The starting design is a 74-residue minibinder that rests its second and fourth helices against a bacterial peroxide operon regulator. Every structure and binding outcome discussed here is computed, not measured.

Target: MENIREEINKQGDRLTRQRLVILEYLRGVTCHPTAEQIHNEVKKQIANISLATVYRNLKYLVENGFIIQINTNDGKSHYDGNNRYHLHFICRECVRVFDIWQVGQSIAKKLQPFGQIEQIECNAYGVCRECLGRNAEKIGSDRR

Starting design: GKQEEINRLIQKLKDFATGKQYQDMMNLFNLYKDNGFSSEILIRFLEAAIMYVTGEISEDEMFDEAEKLEKEQQ

This is the structural model for those sequences.
Amino acid sequence: MENIREEINKQGDRLTRQRLVILEYLRGVTCHPTAEQIHNEVKKQIANISLATVYRNLKYLVENGFIIQINTNDGKSHYDGNNRYHLHFICRECVRVFDIWQVGQSIAKKLQPFGQIEQIECNAYGVCRECLGRNAEKIGSDRR
Amino acid sequence: GKQEEINRLIQKLKDFATGKQYQDMMNLFNLYKDNGFSSEILIRFLEAAIMYVTGEISEDEMFDEAEKLEKEQQ
Repeated sequence: MENIREEINKQGDRLTRQRLVILEYLRGVTCHPTAEQIHNEVKKQIANISLATVYRNLKYLVENGFIIQINTNDGKSHYDGNNRYHLHFICRECVRVFDIWQVGQSIAKKLQPFGQIEQIECNAYGVCRECLGRNAEKIGSDRR
Repeated sequence: GKQEEINRLIQKLKDFATGKQYQDMMNLFNLYKDNGFSSEILIRFLEAAIMYVTGEISEDEMFDEAEKLEKEQQ
């Protein structure tokens, strides 16, 4: 909590309770929630907070590099409170988002000579190994 | 009907917005749609979004209008 306040203040940005609560939640989870899921959790602490207000603050946090926005094939944006650089794999079958941490850091390092990197958005779309295993088991077992 | 009006306003938004503006406004539009907001409210949101991307109102004014629309939807 204190580190989050300090992080916002170091960038010269105005600290708001709404931004602190949203960022704190996102930094404490690994599930990559949607704006609606964030709204449902944040309204437990900030009564009557609107969807527009949650989205406004998410937009601010993404634009200022505090969080990462991940677009998925289900037409919804997901958010990652970990602002380290990493690749996401998005399964089109189960719509889960998987973190590929080490590759993103390698990309960020190679890009540093070009300037200050504020965000890297790198998404791979496909079918995850769990869903591929289910399909392979189905073919081998059922003898279709 | 109202769905034809929504489609027309989405195309107008796309024509005037930058790619980023369009993505941002459609993200919020889809949140409202998925939460069952009425077609009247969706139309008024799209009208506000168009005013924002054409420069008639600021981003802050657009979000303030969106909050008012949420209260009306309740």

The binder's Asp24, Asn27 and Phe63 gather around the target's Tyr55. Its Glu59, Asp60 and Asp64 pair with the target's Lys59 and Arg56, while its Glu70 reaches the start of the same target helix. Each mutant is compared with the parent, the best design so far.

## Positions 20 and 66

Is a mutant with proline in place of Lys20 and serine in place of Ala66 predicted to improve on the parent? No, it is a step backward. Position 20 gives up its salt bridge to the target's Glu63, and proline may also strain the second helix. Ser66, like alanine, only grazes the target.

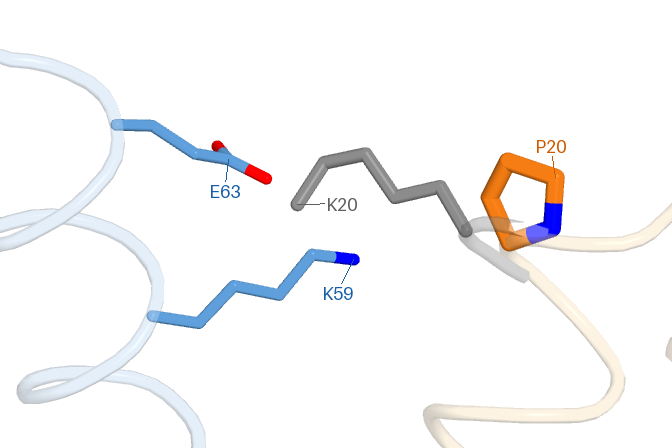
Proline in place of Lys20 near the target's Lys59 and Glu63, with the old side chain gray, the new one orange and target residues blue. In every panel, a dashed line is a polar contact in that particular model; the description keeps to bonds found in a majority of the models.

## Positions 63 and 67

Do leucine in place of Phe63 and phenylalanine in place of Glu67 cost predicted affinity? Yes, a great deal. Leucine misses the target's Lys59, and Phe67 trades a hydrogen bond to its Thr53 for packing on its Ser50. The binder's Asp24 and Asn27 also lose hydrogen bonds to the target's Tyr55.

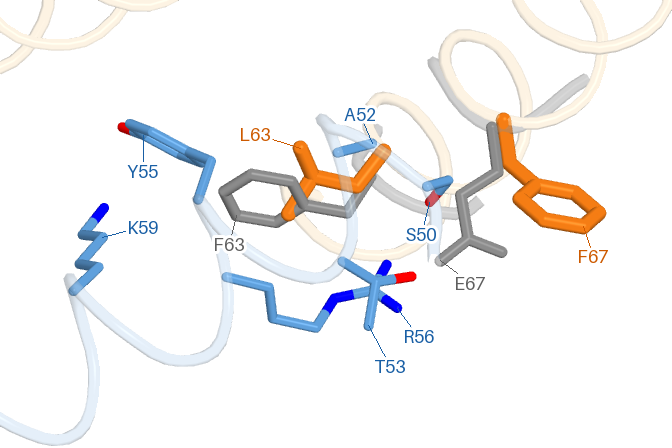
Leucine in place of Phe63 and phenylalanine in place of Glu67, with the target's Thr53, Tyr55 and Lys59.

## Positions 59 and 60

What are tryptophan in place of Glu59 and methionine in place of Asp60 likely to do to binding? Probably weaken it severely. The mutant cannot be placed reliably on the target. Both acids formed salt bridges, with the target's Lys59 and Arg56 respectively, which neutral side chains cannot supply.

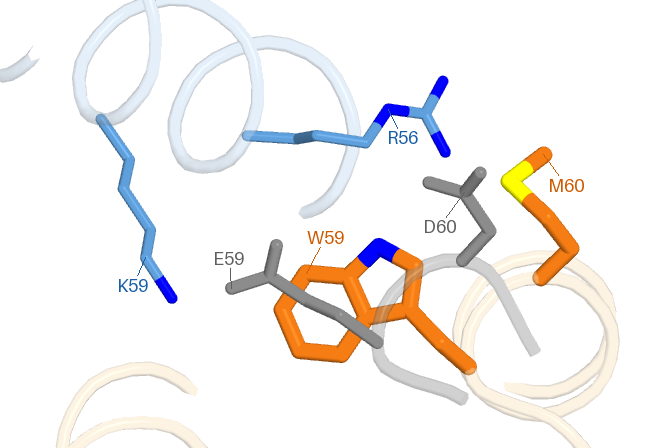
Tryptophan in place of Glu59 and methionine in place of Asp60, by the target's Arg56 and Lys59.

## Positions 64 and 70

Are glutamate in place of Asp64 and glutamine in place of Glu70 a predicted improvement? No, they are a large setback. Though still acidic, Glu64 loses the salt bridge to the target's Arg56. Gln70 keeps a hydrogen bond to the target's backbone at Leu51 but drops the one at Ala52.

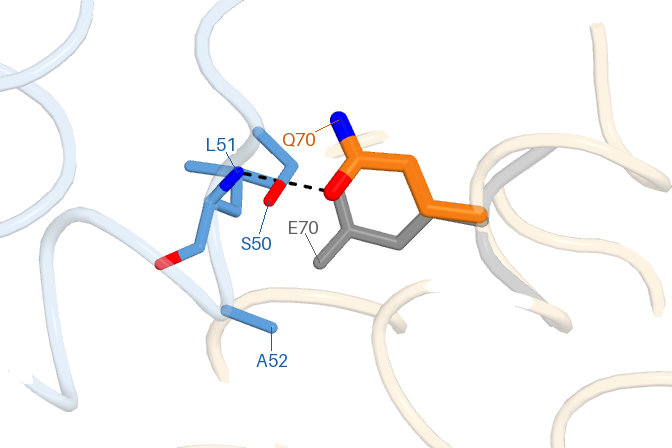
Glutamine in place of Glu70, beside the target's Ser50, Leu51 and Ala52.

## Positions 35 and 70

With tyrosine in place of both Asn35 and Glu70, does modelled affinity fall? Yes, steeply. Both rings pack on the target's Leu51, but the hydrogen bonds to its Glu36 and its backbone vanish. Packing seems a poor substitute for these polar links.

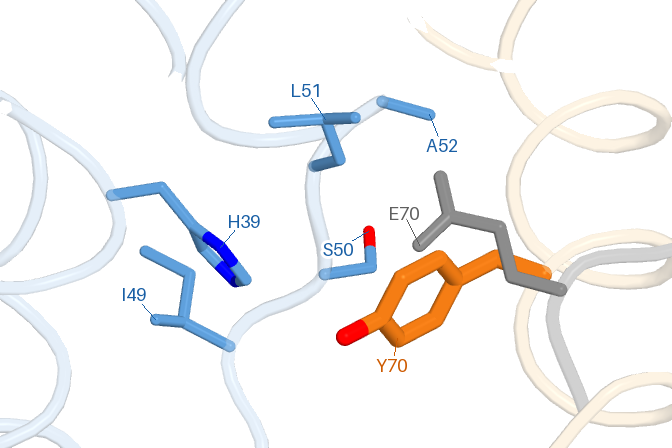
Tyrosine in place of Glu70, near the target's Ser50, Leu51 and Ala52.

## Positions 20 and 67

How is binding expected to respond to alanine in place of both Lys20 and Glu67? It should weaken. Methyl groups replace neither the salt bridge to the target's Glu63 nor the hydrogen bond to its Thr53, and either loss could be responsible.

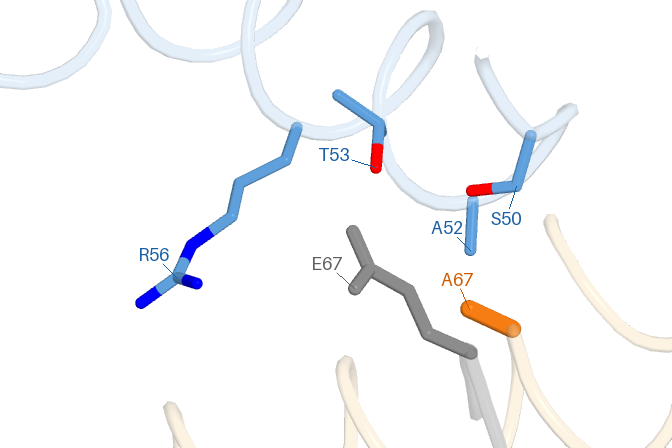
Alanine in place of Glu67, with the target's Ser50, Ala52 and Thr53.

## Positions 28 and 63

Are isoleucine in place of Leu28 and glycine in place of Phe63 predicted to beat the parent? No, they fall far behind, with no dependable bound structure. Leu28 made little contact, whereas Phe63 lay across the target's Tyr55, Arg56 and Lys59. Glycine removes that surface and may loosen the helix.

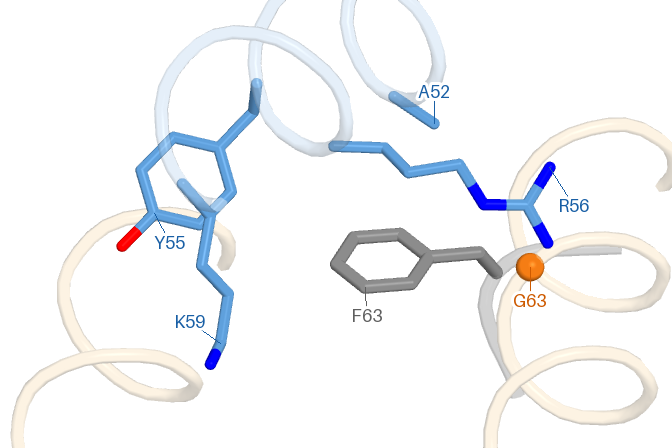
Glycine in place of Phe63, overlaid on the parent's pose by the target's Tyr55, Arg56 and Lys59.

## Position 63

Does methionine in place of Phe63 lower computed affinity? Yes, sharply. Methionine still packs on the target's Arg56 but leaves its Tyr55 and Lys59. This single mutation suggests that the broad, flat ring matters beyond being hydrophobic.

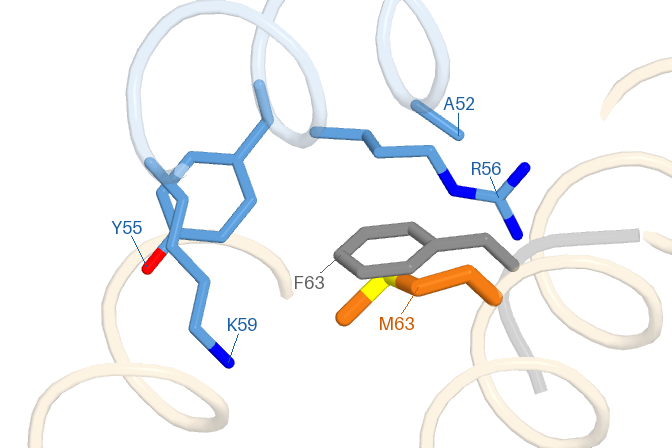
Methionine in place of Phe63, facing the target's Tyr55, Arg56 and Lys59.

## Positions 32 and 70

What should we expect from valine in place of Tyr32 and glutamine in place of Glu70? Weaker predicted binding. Short valine no longer reaches the target's Leu51. Glutamine again keeps just one hydrogen bond to the target's backbone, this time at Ala52.

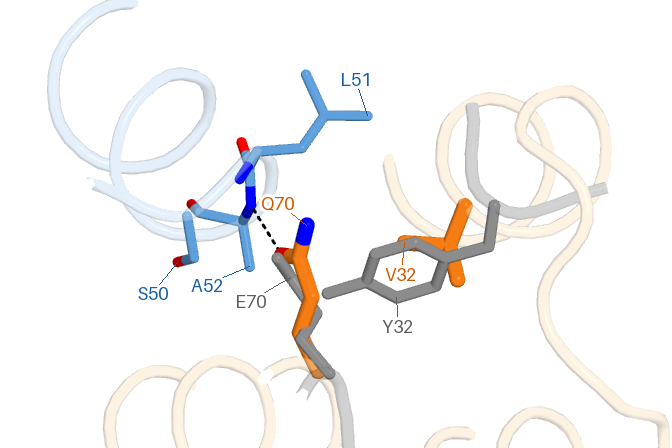
Valine in place of Tyr32 and glutamine in place of Glu70, around the target's Leu51 and Ala52.

## Position 24

Is serine in place of Asp24 a predicted improvement? No, it is roughly equal, and the parent stays. Serine preserves the hydrogen bonds to the target's Tyr55. It loses the salt bridge to the target's Lys59 but also removes a negative charge near its Glu63, so the effects may cancel.

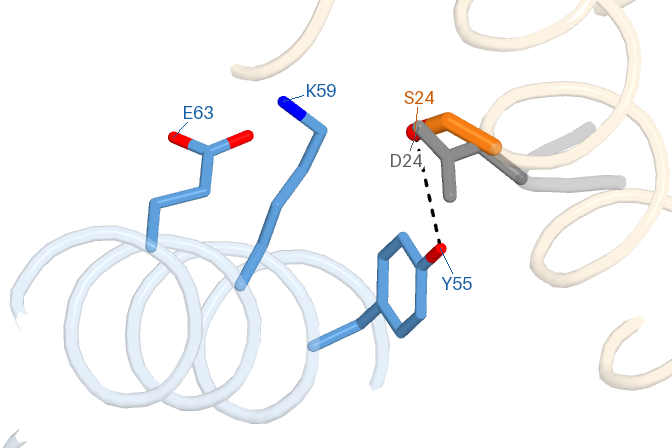
Serine in place of Asp24, with the target's Tyr55, Lys59 and Glu63.

## Positions 31 and 63

Is modelled affinity lost with isoleucine in place of Leu31 and methionine in place of Phe63? Yes, it is. Met63 again packs only on the target's Arg56, while position 31 shifts from the target's Ala35 to its Leu51, keeping its Glu36. The loss is milder than with methionine alone, so isoleucine may partly compensate.

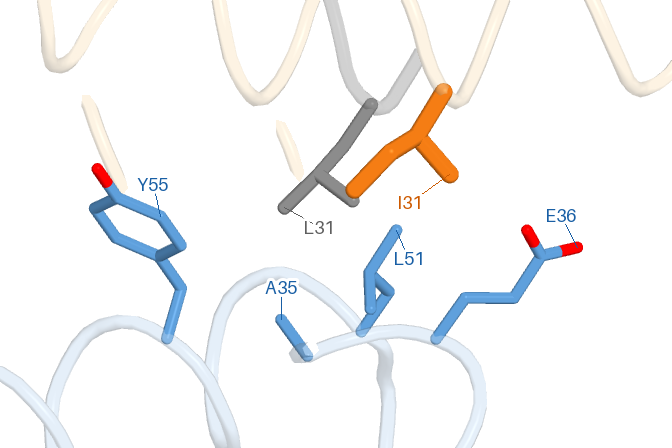
Isoleucine in place of Leu31, among the target's Ala35, Glu36 and Leu51.

## Position 32

What is phenylalanine in place of Tyr32 likely to do to binding? Probably strengthen it, and this mutant becomes the parent. Without its hydroxyl, the ring packs on the target's Ala52 instead of its Leu51. A less polar ring may suit this hydrophobic spot, though the contacts alone hardly explain the gain.

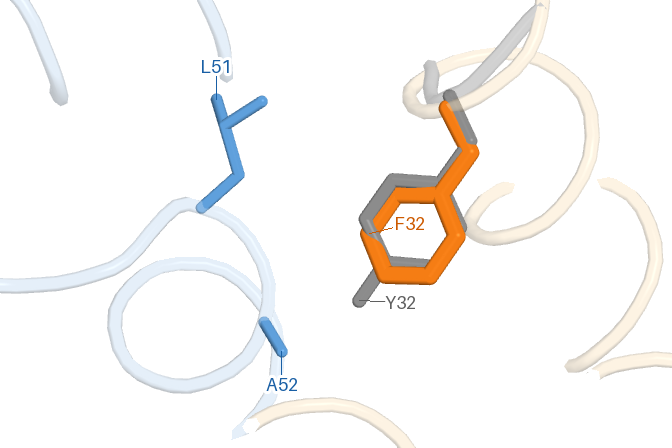
Phenylalanine in place of Tyr32, beside the target's Leu51 and Ala52.

## Position 59

Is aspartate in place of Glu59 predicted to improve on this parent? No, it is a step back. The salt bridge to the target's Lys59 dwindles to a glancing contact. Aspartate has the same charge but, one carbon shorter, apparently lacks the reach.

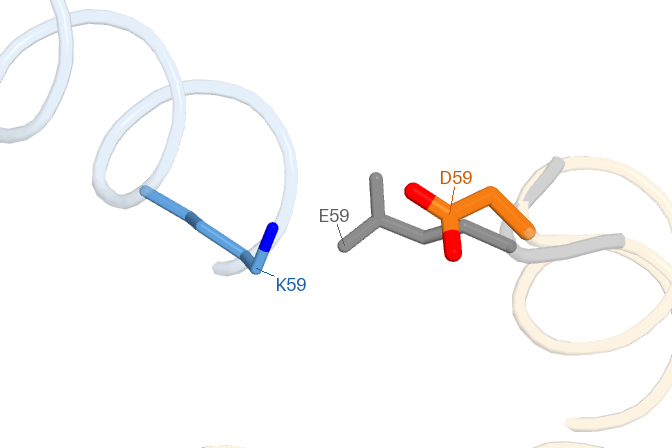
Aspartate in place of Glu59, opposite the target's Lys59.

## Positions 24 and 27

Do tryptophan in place of Asp24 and valine in place of Asn27 reduce predicted affinity? No, they raise it, and both carry forward. Tryptophan forgoes a salt bridge and a side-chain hydrogen bond but spreads over the target's Tyr55, Lys59, Val62 and Gln69. Valine keeps packing on that tyrosine and drops a hydrogen bond to the target's Ser77. More buried surface plausibly explains the pair's gain.

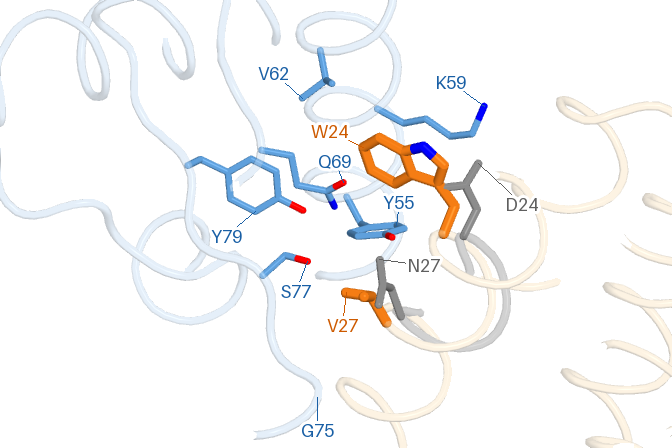
Tryptophan in place of Asp24 and valine in place of Asn27, with the target's Tyr55, Lys59, Val62 and Gln69.

## Positions 23 and 64

How are methionine in place of Gln23 and tyrosine in place of Asp64 expected to affect binding? They should diminish it. Methionine gains packing on the target's Gln69, but tyrosine finds no lasting partner. The target's Arg56 loses salt bridges to the binder's positions 64 and 67, which may outweigh that packing.

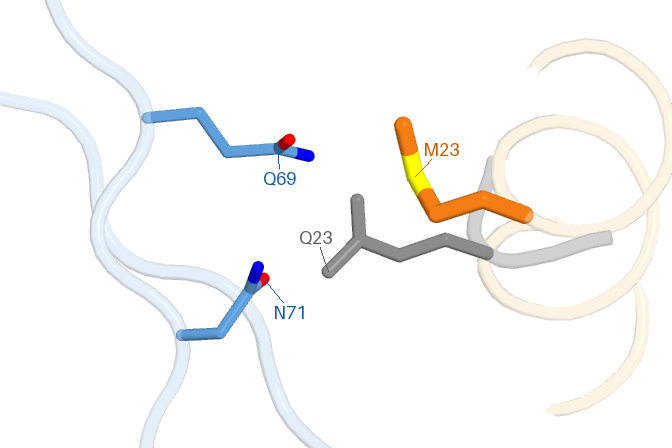
Methionine in place of Gln23, near the target's Gln69 and Asn71.

## Position 70

Is aspartate in place of Glu70 a predicted advance? No, it is about level, so glutamate stays. Aspartate keeps both hydrogen bonds to the target's backbone at Leu51 and Ala52. A carboxylate suits the exposed amide groups at the start of a helix, and here either length seems to serve.

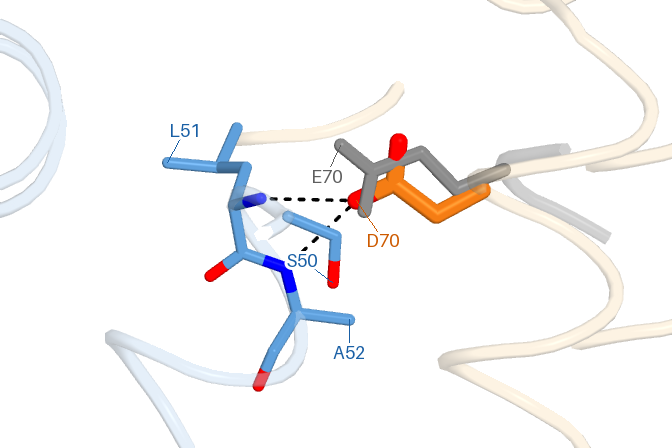
Aspartate in place of Glu70, by the target's Ser50, Leu51 and Ala52.

## Positions 28 and 35

Does computed affinity drop with phenylalanine in place of Leu28 and arginine in place of Asn35? No, it rises, giving a new parent. Phenylalanine adds the target's Ala52 to the existing contact with its Tyr55, while the binder's Phe32 leaves that alanine. Arginine turns a hydrogen bond with the target's Glu36 into a salt bridge and reaches its His39 and Leu51, although its Lys43 brings a like charge nearby. Either mutation may contribute.

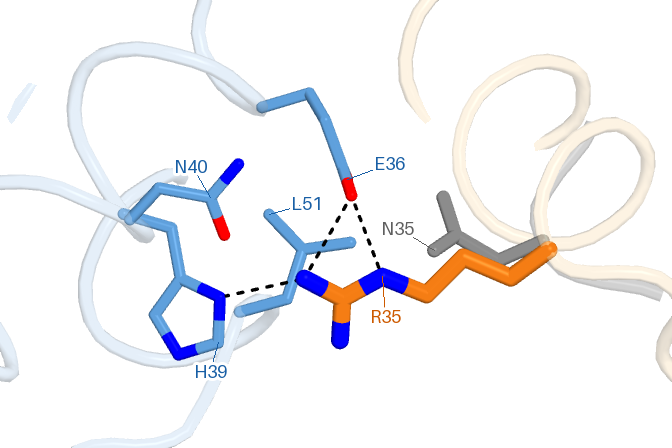
Arginine in place of Asn35, with the target's Glu36, His39 and Leu51.

## Positions 27 and 28

What are tyrosine in place of Val27 and leucine in place of Phe28 likely to do to binding? Probably weaken it. Tyrosine gains contacts with the target's Asn71 and Gly75, but the binder's Asn30 loses its hydrogen bond to that glycine, and leucine gives up the target's Ala52. Extra contacts at one position do not guarantee an overall gain.

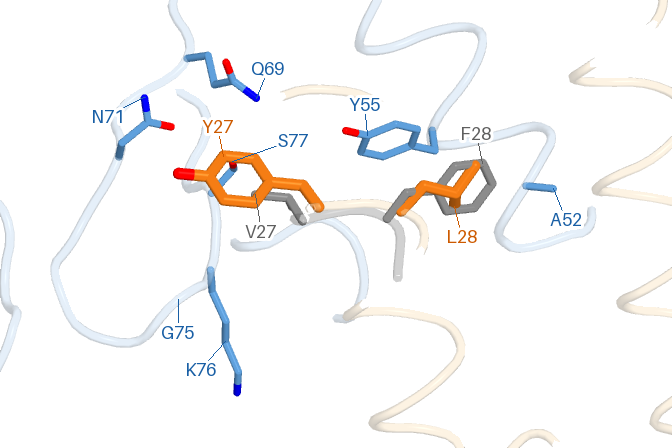
Tyrosine in place of Val27 and leucine in place of Phe28, near the target's Ala52, Tyr55, Asn71 and Gly75.

## What the predictions favor

The best design carries Trp24, Val27, Phe28, Phe32 and Arg35. It has a confidently modelled interface and is predicted to bind far better than the starting design.

Final design: GKQEEINRLIQKLKDFATGKQYQWMMVFFNLFKDRGFSSEILIRFLEAAIMYVTGEISEDEMFDEAEKLEKEQQ

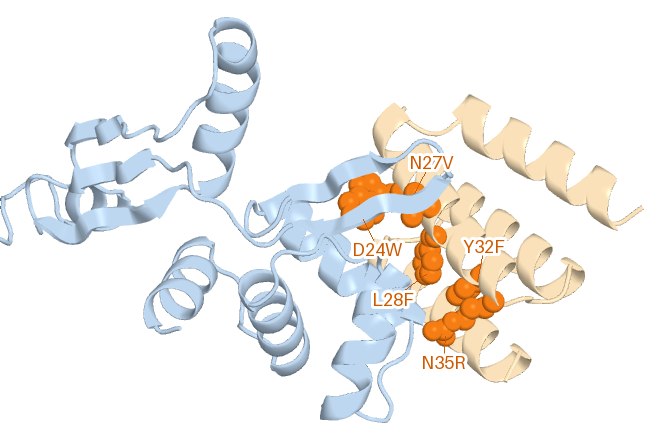
The final complex, with the target pale blue, the binder pale orange and side chains that differ from the start as orange spheres.

The predictions favor a hydrophobic cluster around the target's Tyr55: aromatic rings at binder positions 24, 28 and 63, with compact valine at 27 and an aliphatic side chain at 31. Phenylalanine is preferred to tyrosine at 32, although it ends without a steady target contact.

Around that cluster, they favor matched charges: Glu59 for the target's Lys59, Asp60 and Asp64 for its Arg56, and Arg35 for its Glu36. The binder's Glu67 hydrogen-bonds to the target's Ser50 and Thr53, and either acid at 70 meets the backbone of its Leu51 and Ala52.

They disfavor replacing the ring at 63, shortening Glu59, and exchanging the fourth helix's acids for neutral residues, though that last lesson rests on paired mutations.